Q: The target is the Sigma 54 modulation/S30EA-like ribosomal protein from Anaeroplasma: MADFITSENAKSLELQTHYYKATYEQLKEEYMHILNKEHYKIVSENDDYCEVYAEAPHMEVIAKITQLDPANPETSIDFEVHADFVVGAAKRATAFIKDVLEKLEEKFEFKGVSLHK

The starting binder is: QRDRRRGLRSISITTRVYRLEADGNVTRRTINSTYYKDDDGNLYSTHSVTVAVRPIDGDEWTVVTTESQDLVRLR

Predicted structure:
Amino acid sequence: MADFITSENAKSLELQTHYYKATYEQLKEEYMHILNKEHYKIVSENDDYCEVYAEAPHMEVIAKITQLDPANPETSIDFEVHADFVVGAAKRATAFIKDVLEKLEEKFEFKGVSLHK
Amino acid sequence: QRDRRRGLRSISITTRVYRLEADGNVTRRTINSTYYKDDDGNLYSTHSVTVAVRPIDGDEWTVVTTESQDLVRLR
């Protein structure tokens, strides 16, 4: 099993928490749209915990989508990707993260990484 | 992160969610989320949430609630 995590102030910028000019609902809706388009199975979504759990063959993803101030459309997304130990699993997991973040940036204004400690 | 007490394979994440409240305090919800599969492919989740509060100009957090969800079978 290999786990890939994003967080505030992660060593690599590409694995830091990304922030977009969007509400929680807007960012979650687009994330779920990307998952559906990429044929991920959304197994659980729970607004009380700000998370979406999705699956693909050999891969599980928890996404955490958070908005600090309901009056300020600034919403972050973080991931933990769990990939089965098979050839190419690490590359697929990191490619998933980069692909999703890139697609979100095409839809919403990117505000930066690690904006709130 | 692995938790052997909850099955063979697990994935977990800790999130801190901050909110500026109307009364001038800041709340911090610390959410620990765990999903795991057992050998039969059953999927479970559990969450725990600790809420702490501080004044916006303070530096000490006071815990006001701690709650946890029992294991929930998702499939």

A: All structures and binding outcomes here are predicted by computation, and none is measured.

Q: What do Ile13→Leu and Ile31→Thr, in the binder's first and second strands, do?

A: Computed binding goes up, and this variant becomes the parent sequence. Leu13 still lies against target Ile62 but trades Lys64 for Glu80, while Thr31 only grazes the target's Tyr49, where isoleucine packed. Leucine's shape may fit better, though neither swap is tested alone.

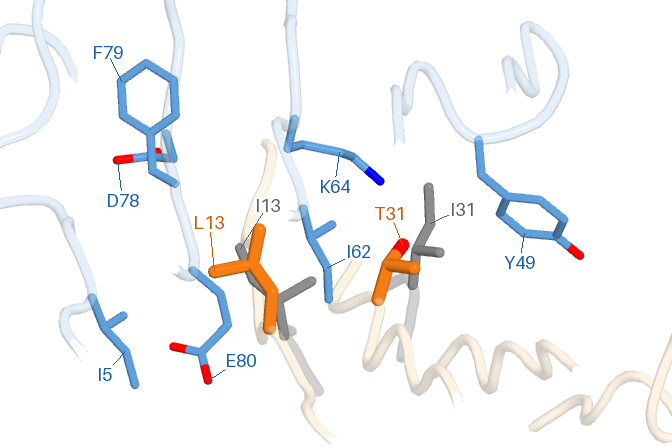
Ile13→Leu and Ile31→Thr by target Tyr49, Ile62, Lys64 and Glu80, with old side chains gray, new ones orange and target residues blue. Dashes in these pictures mark polar contacts in a single prediction; the text follows the consensus of the predictions, so the two can differ.

Q: What about Ser33→Leu with Tyr35→Val, both in strand 2?

A: The variant ranks far worse and is dropped. No reliable complex emerges. Both original hydroxyls hydrogen-bond to target Glu51, and the tyrosine ring rests on target Tyr53 and Ile62. Two aliphatic replacements would plausibly leave that carboxylate short of partners.

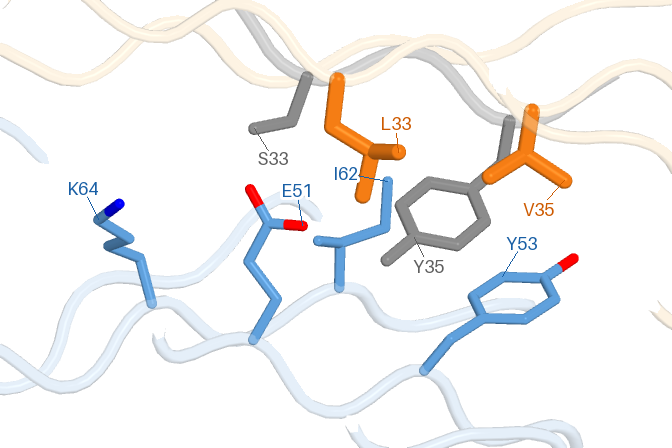
Tyr35→Val and Ser33→Leu with target Glu51, Tyr53 and Ile62.

Q: And Tyr18→Trp in strand 1 with Tyr36→Ile in strand 2?

A: These are expected to help, and both enter the parent sequence. Trp18 packs against target Lys117, which tyrosine only brushed, so the broader ring may contribute. Position 36 has no lasting target contact before or after.

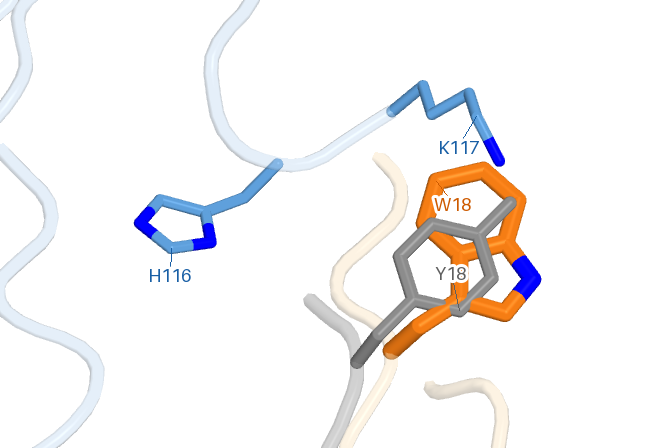
Tyr18→Trp beside target His116 and Lys117.

Q: How does a variant with Ile11→Val, Lys37→Met and Leu74→Met fare?

A: Computed binding drops sharply, so the parent sequence stays. In strand 1, Val11 exchanges target Glu80 for Tyr53. Uncharged Met37 in strand 2 gives up lysine's salt bridge to target Glu55, and binder Arg75 loses its own. Met74 in strand 5 gains target Asn46, apparently too little to compensate.

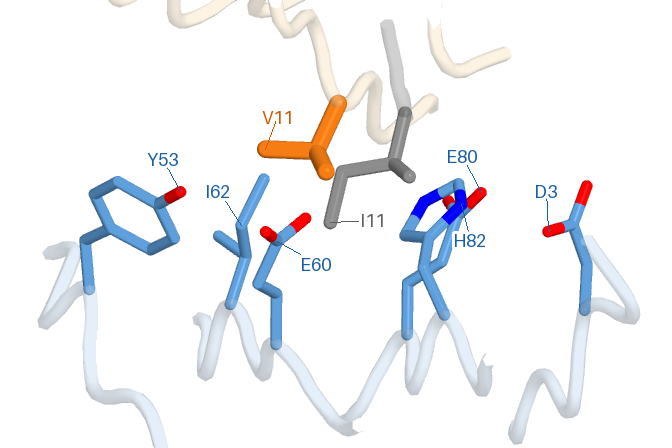
Ile11→Val among target Tyr53, Glu60, Ile62, Glu80 and His82.

Q: What happens with Ser12→Asp in strand 1 and His47→Phe in strand 3?

A: The calculation strongly disfavors the pair, which is discarded without yielding a dependable pose. His47 packs on target Tyr49 and hydrogen-bonds to Glu51, a bond phenylalanine cannot make. Asp12 could also be repelled by target Glu80, which serine skims.

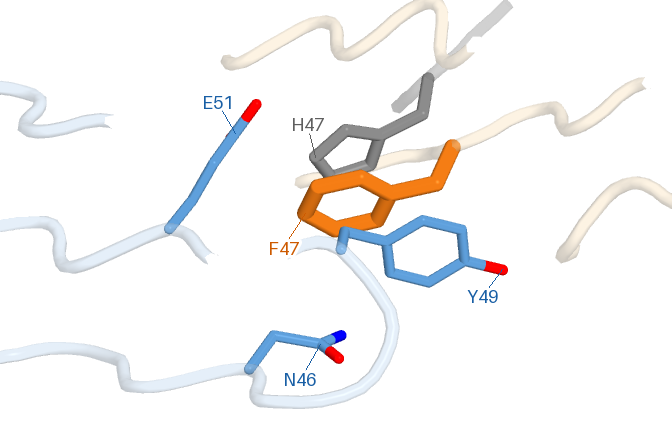
His47→Phe with target Asn46, Tyr49 and Glu51.

Q: What comes of Arg9→Gln, Ser12→Thr and Tyr35→Phe?

A: They are predicted to be highly deleterious and are not kept. Positions 9 and 12, in strand 1, make little contact either way. Phe35 preserves the ring packing but loses the hydrogen bond to target Glu51. That hydroxyl is a suspect, although the binder's Trp18 contact and Lys37 salt bridge also disappear.

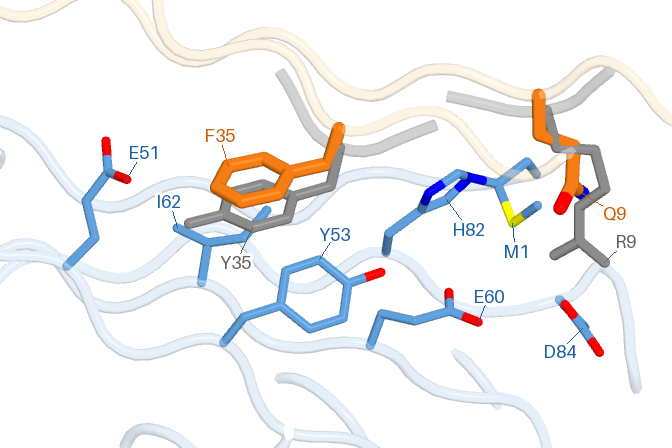
Tyr35→Phe and Arg9→Gln with target Met1, Glu51, Tyr53 and Ile62.

Q: How about Ile11→Phe, Ser33→Thr and Tyr35→Arg?

A: This set ranks much worse and is set aside, with its placement uncertain. It alters both strand 2 donors to target Glu51 and enlarges the residue lying on target Ile62 and His82. Threonine and arginine can donate hydrogen bonds too, so geometry may matter.

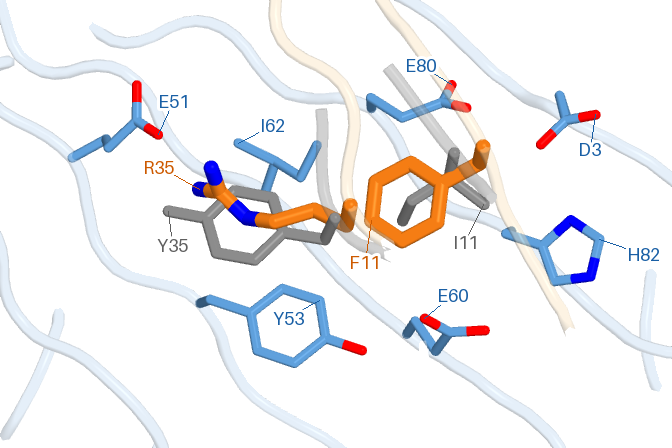
Ile11→Phe and Tyr35→Arg, laid onto the earlier pose, with target Glu51, Tyr53, Ile62 and His82.

Q: What is the effect of Lys37→Arg with Ser68→Asp?

A: It is predicted to be about neutral, leaving the parent sequence unchanged. Arg37 retains the salt bridge to target Glu55, adds one to Glu60 and hydrogen-bonds to Tyr53, yet the extra contacts bring no clear gain. Position 68, in strand 4, holds no stable target contact with either residue.

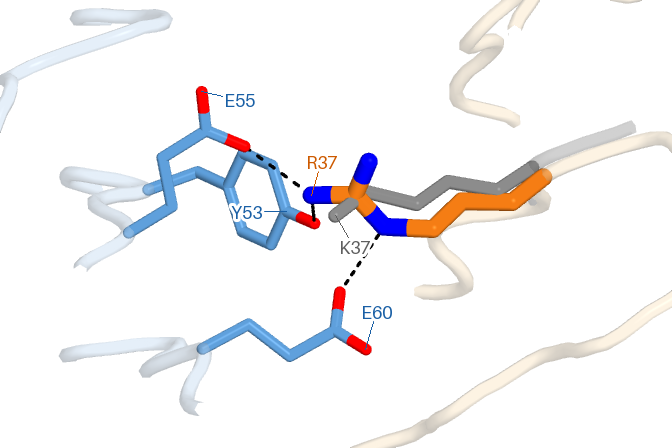
Lys37→Arg with target Tyr53, Glu55 and Glu60.

Q: And Ile11→Arg, Leu13→Met and Tyr35→Phe together?

A: They are expected to hurt badly and are not adopted. Arg11 forms salt bridges with target Glu60 and Glu80 but leaves Ile62, and Met13 extends to target Lys64 and Asp78. Phe35 again lacks the bond to target Glu51. The new contacts may not repay the lost hydrophobic packing and hydrogen bond.

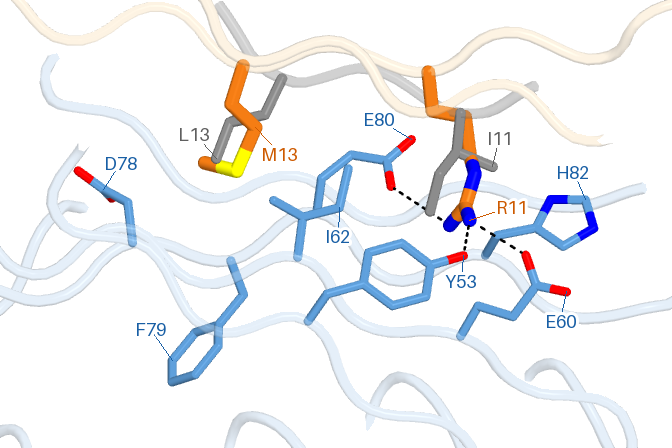
Ile11→Arg and Leu13→Met with target Glu60, Ile62, Asp78 and Glu80.

Q: Where do Ile11→Phe, Leu13→Ser and His47→Arg rank?

A: Far worse than the parent sequence, which stands. Phe11 picks up target Tyr53 but loses Glu60 and Glu80. Ser13 touches only target Lys64, abandoning leucine's Ile62, Phe79 and Glu80. Arg47 makes a salt bridge to target Glu51, but the thinner packing along strand 1 may outweigh it.

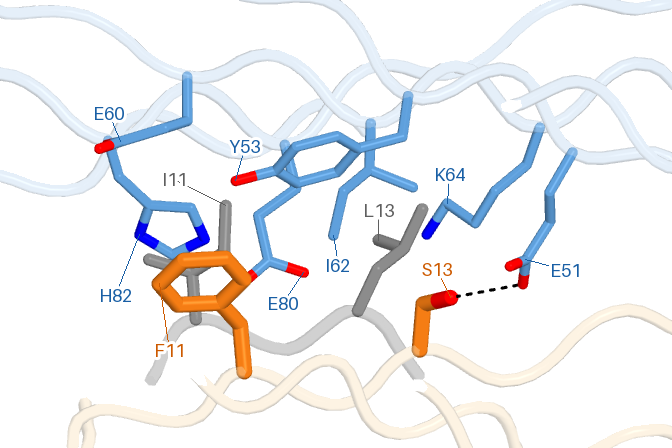
Ile11→Phe and Leu13→Ser with target Tyr53, Ile62, Lys64 and Glu80.

Q: What do Leu13→Tyr, Trp18→Gly and Lys37→Phe give?

A: A steep fall in computed binding, so none is retained. The pose is unresolved. Glycine removes the ring lying on target Lys117 and tends to destabilize strands, while phenylalanine cannot form a salt bridge with target Glu55. Tyrosine's own effect cannot be separated from these.

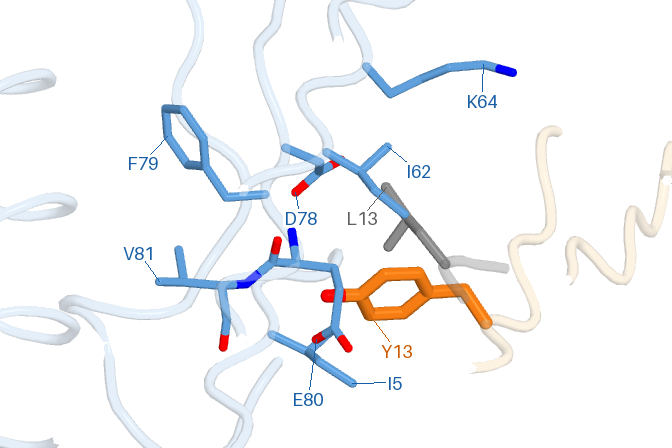
Leu13→Tyr, laid onto the earlier pose, with target Ile5, Ile62, Phe79 and Glu80.

Q: How do Leu13→Ser, Lys37→Arg and His47→Gln turn out?

A: They are heavily disfavored by the calculation and left behind, with no trustworthy binding mode. Arg37 was tolerated earlier, so suspicion falls on shrinking Leu13 over target Ile62 and removing the His47 ring from target Tyr49 and Glu51.

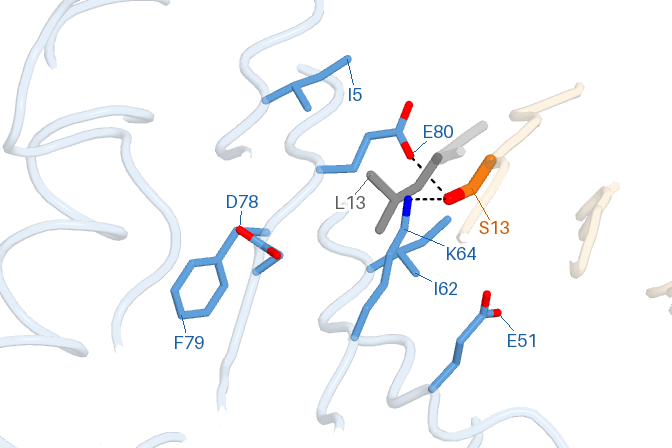
Leu13→Ser with target Ile62, Phe79 and Glu80.

Q: What about Leu13→Val with Leu74→Ala?

A: Computed binding goes down a long way, and both leucines stay. Val13 keeps target Ile62 and Glu80 but no longer reaches Phe79. Position 74 just grazes target Ser44 either way, though binder Arg75 next door loses its bridge to target Glu55. Valine may be too short here.

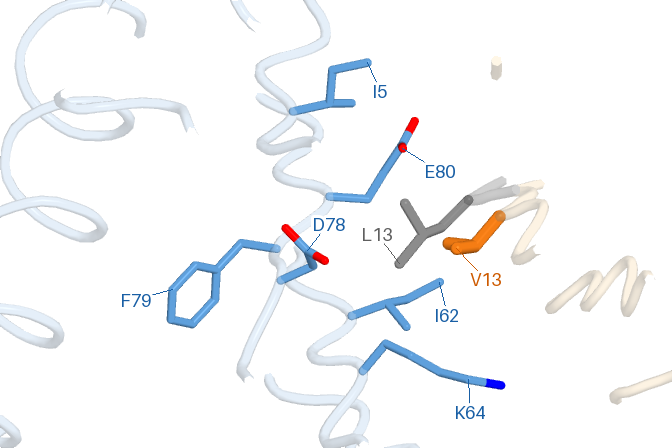
Leu13→Val with target Ile62, Phe79 and Glu80.

Q: And Leu13→Arg with Leu74→Asp?

A: This variant is predicted to be very deleterious and goes no further. It has no credible pose to inspect. Both swaps replace a hydrophobic side chain with a charge, which may sit poorly against target Ile62 and Phe79 in the case of Arg13.

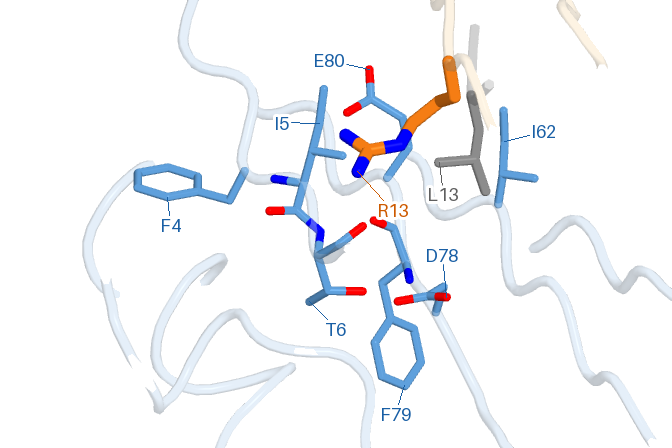
Leu13→Arg, laid onto the earlier pose, with target Ile5, Ile62, Phe79 and Glu80.

Q: What follows from Ile11→Thr and Gln69→Phe?

A: The variant ranks worse, and the parent sequence is kept. Thr11 holds target Ile62, Glu80 and His82 but loses Glu60. Phe69, in strand 4, packs on target Tyr49, which glutamine hardly met. The smaller, more polar residue at 11 may cost more than that ring adds.

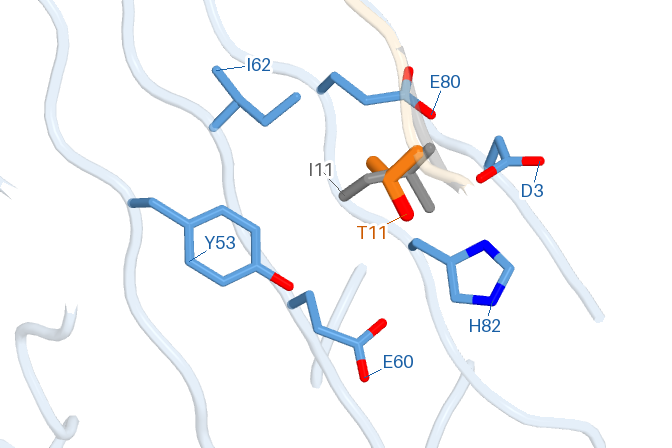
Ile11→Thr with target Glu60, Ile62, Glu80 and His82.

Q: What do Leu20→Glu in strand 1 and Val26→Ile and Arg29→Glu in strand 2 do?

A: The calculation favors them, and all three join the parent sequence. None of these positions has a persistent target contact before or after, so the contacts do not explain the gain.

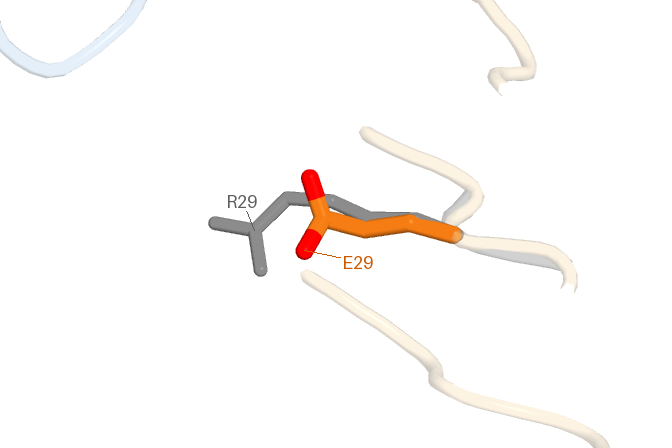
Arg29→Glu, with no target residue close enough to be drawn.

Q: How does the combination of Ser12→Asn, Leu13→Trp and Leu43→Tyr fare?

A: It is predicted to be beneficial and becomes the parent sequence. Trp13 keeps leucine's partners and spreads onto target Ile5, Ala63, Lys64 and Asp78. In strand 3, Leu43 packed only on target Tyr53, whereas Tyr43 also packs on Val43 and Glu55 and hydrogen-bonds to Lys41 and Glu55 of the target. Asn12 remains marginal.

Binder Arg9 and Thr15 gain hydrogen bonds to target Tyr53 and Lys64 respectively, while binder Lys37 and Arg75 each lose a salt bridge. The two larger rings plausibly drive the gain, but their shares are unknown.

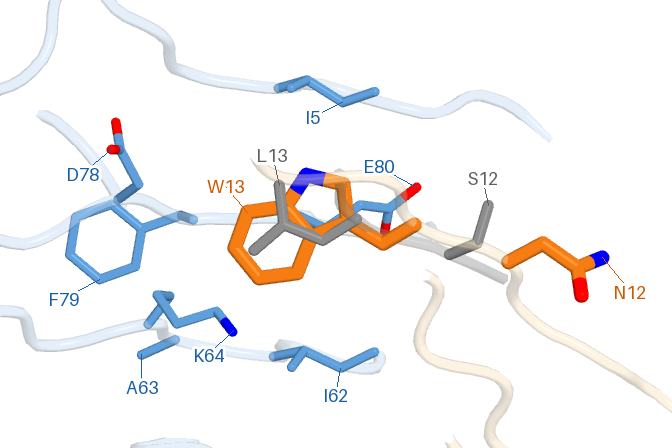
Leu13→Trp and Ser12→Asn with target Ile5, Ile62, Lys64, Phe79 and Glu80.

Q: What about Ile11→Asn, Trp18→Tyr and Ser33→Arg?

A: These are expected to hurt greatly and are not carried forward. The binder finds no convincing position. Asparagine puts a polar group where isoleucine packs on target Ile62, tyrosine shrinks the ring at target Lys117, and arginine may be too long for serine's place at target Glu51.

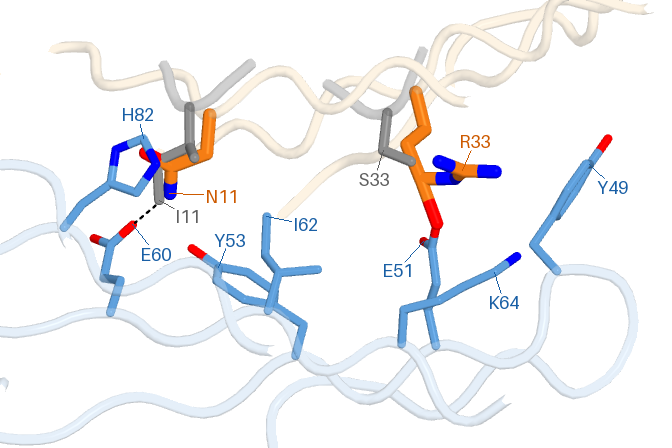
Ile11→Asn and Ser33→Arg with target Glu51, Ile62 and His82.

Q: And Trp13→Gln with Thr31→Glu?

A: Computed binding falls steeply, so the parent sequence stands. Gln13 keeps none of tryptophan's contacts, and the binder shifts, its Arg9 losing the bond to target Tyr53. Glu31 forms a salt bridge with target Lys64, which threonine only skimmed, but this apparently cannot replace the broad aromatic contact.

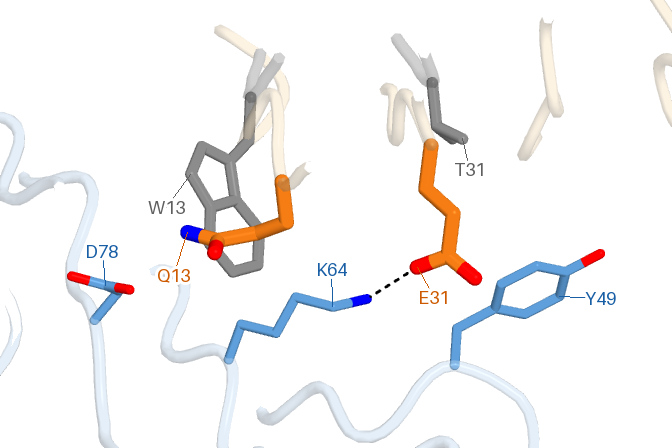
Trp13→Gln and Thr31→Glu with target Tyr49, Lys64 and Asp78, the old binder laid onto the new pose.

Q: Which design ranks highest overall?

A: The parent sequence carrying Ser12→Asn, Ile13→Trp (by way of leucine), Tyr18→Trp, Leu20→Glu, Val26→Ile, Arg29→Glu, Ile31→Thr, Tyr36→Ile and Leu43→Tyr. It ranks far better than the start, with a confidently predicted interface.

Its sequence is: QRDRRRGLRSINWTTRVWREEADGNITRETTNSTYIKDDDGNYYSTHSVTVAVRPIDGDEWTVVTTESQDLVRLR

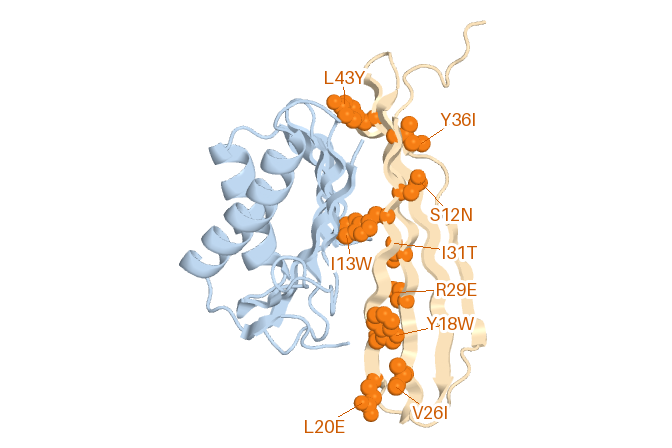
The whole final complex, target pale blue and binder pale orange, with side chains that differ from the start as orange spheres.

Q: What does this target want from a binder?

A: The predictions favor strands that cover the target's sheet around Ile62 with hydrophobic side chains: isoleucine at binder position 11 and tryptophan at 13, which reaches from target Ile5 to Glu80. They favor hydrogen-bond donors around target Glu51, supplied by binder Ser33, Tyr35 and His47, with the two rings also packing on target Tyr53 and Tyr49 respectively. Near target Glu55 they favor lysine or arginine at binder position 37 and tyrosine at 43, and beside target Lys117, tryptophan at 18.

They disfavor variants with small or charged residues at 11 or 13, an uncharged residue at 37, or replacements for any of the three donors, and new salt bridges do not rescue those that lose packing. Since the swaps come in groups, each single-position preference remains an inference.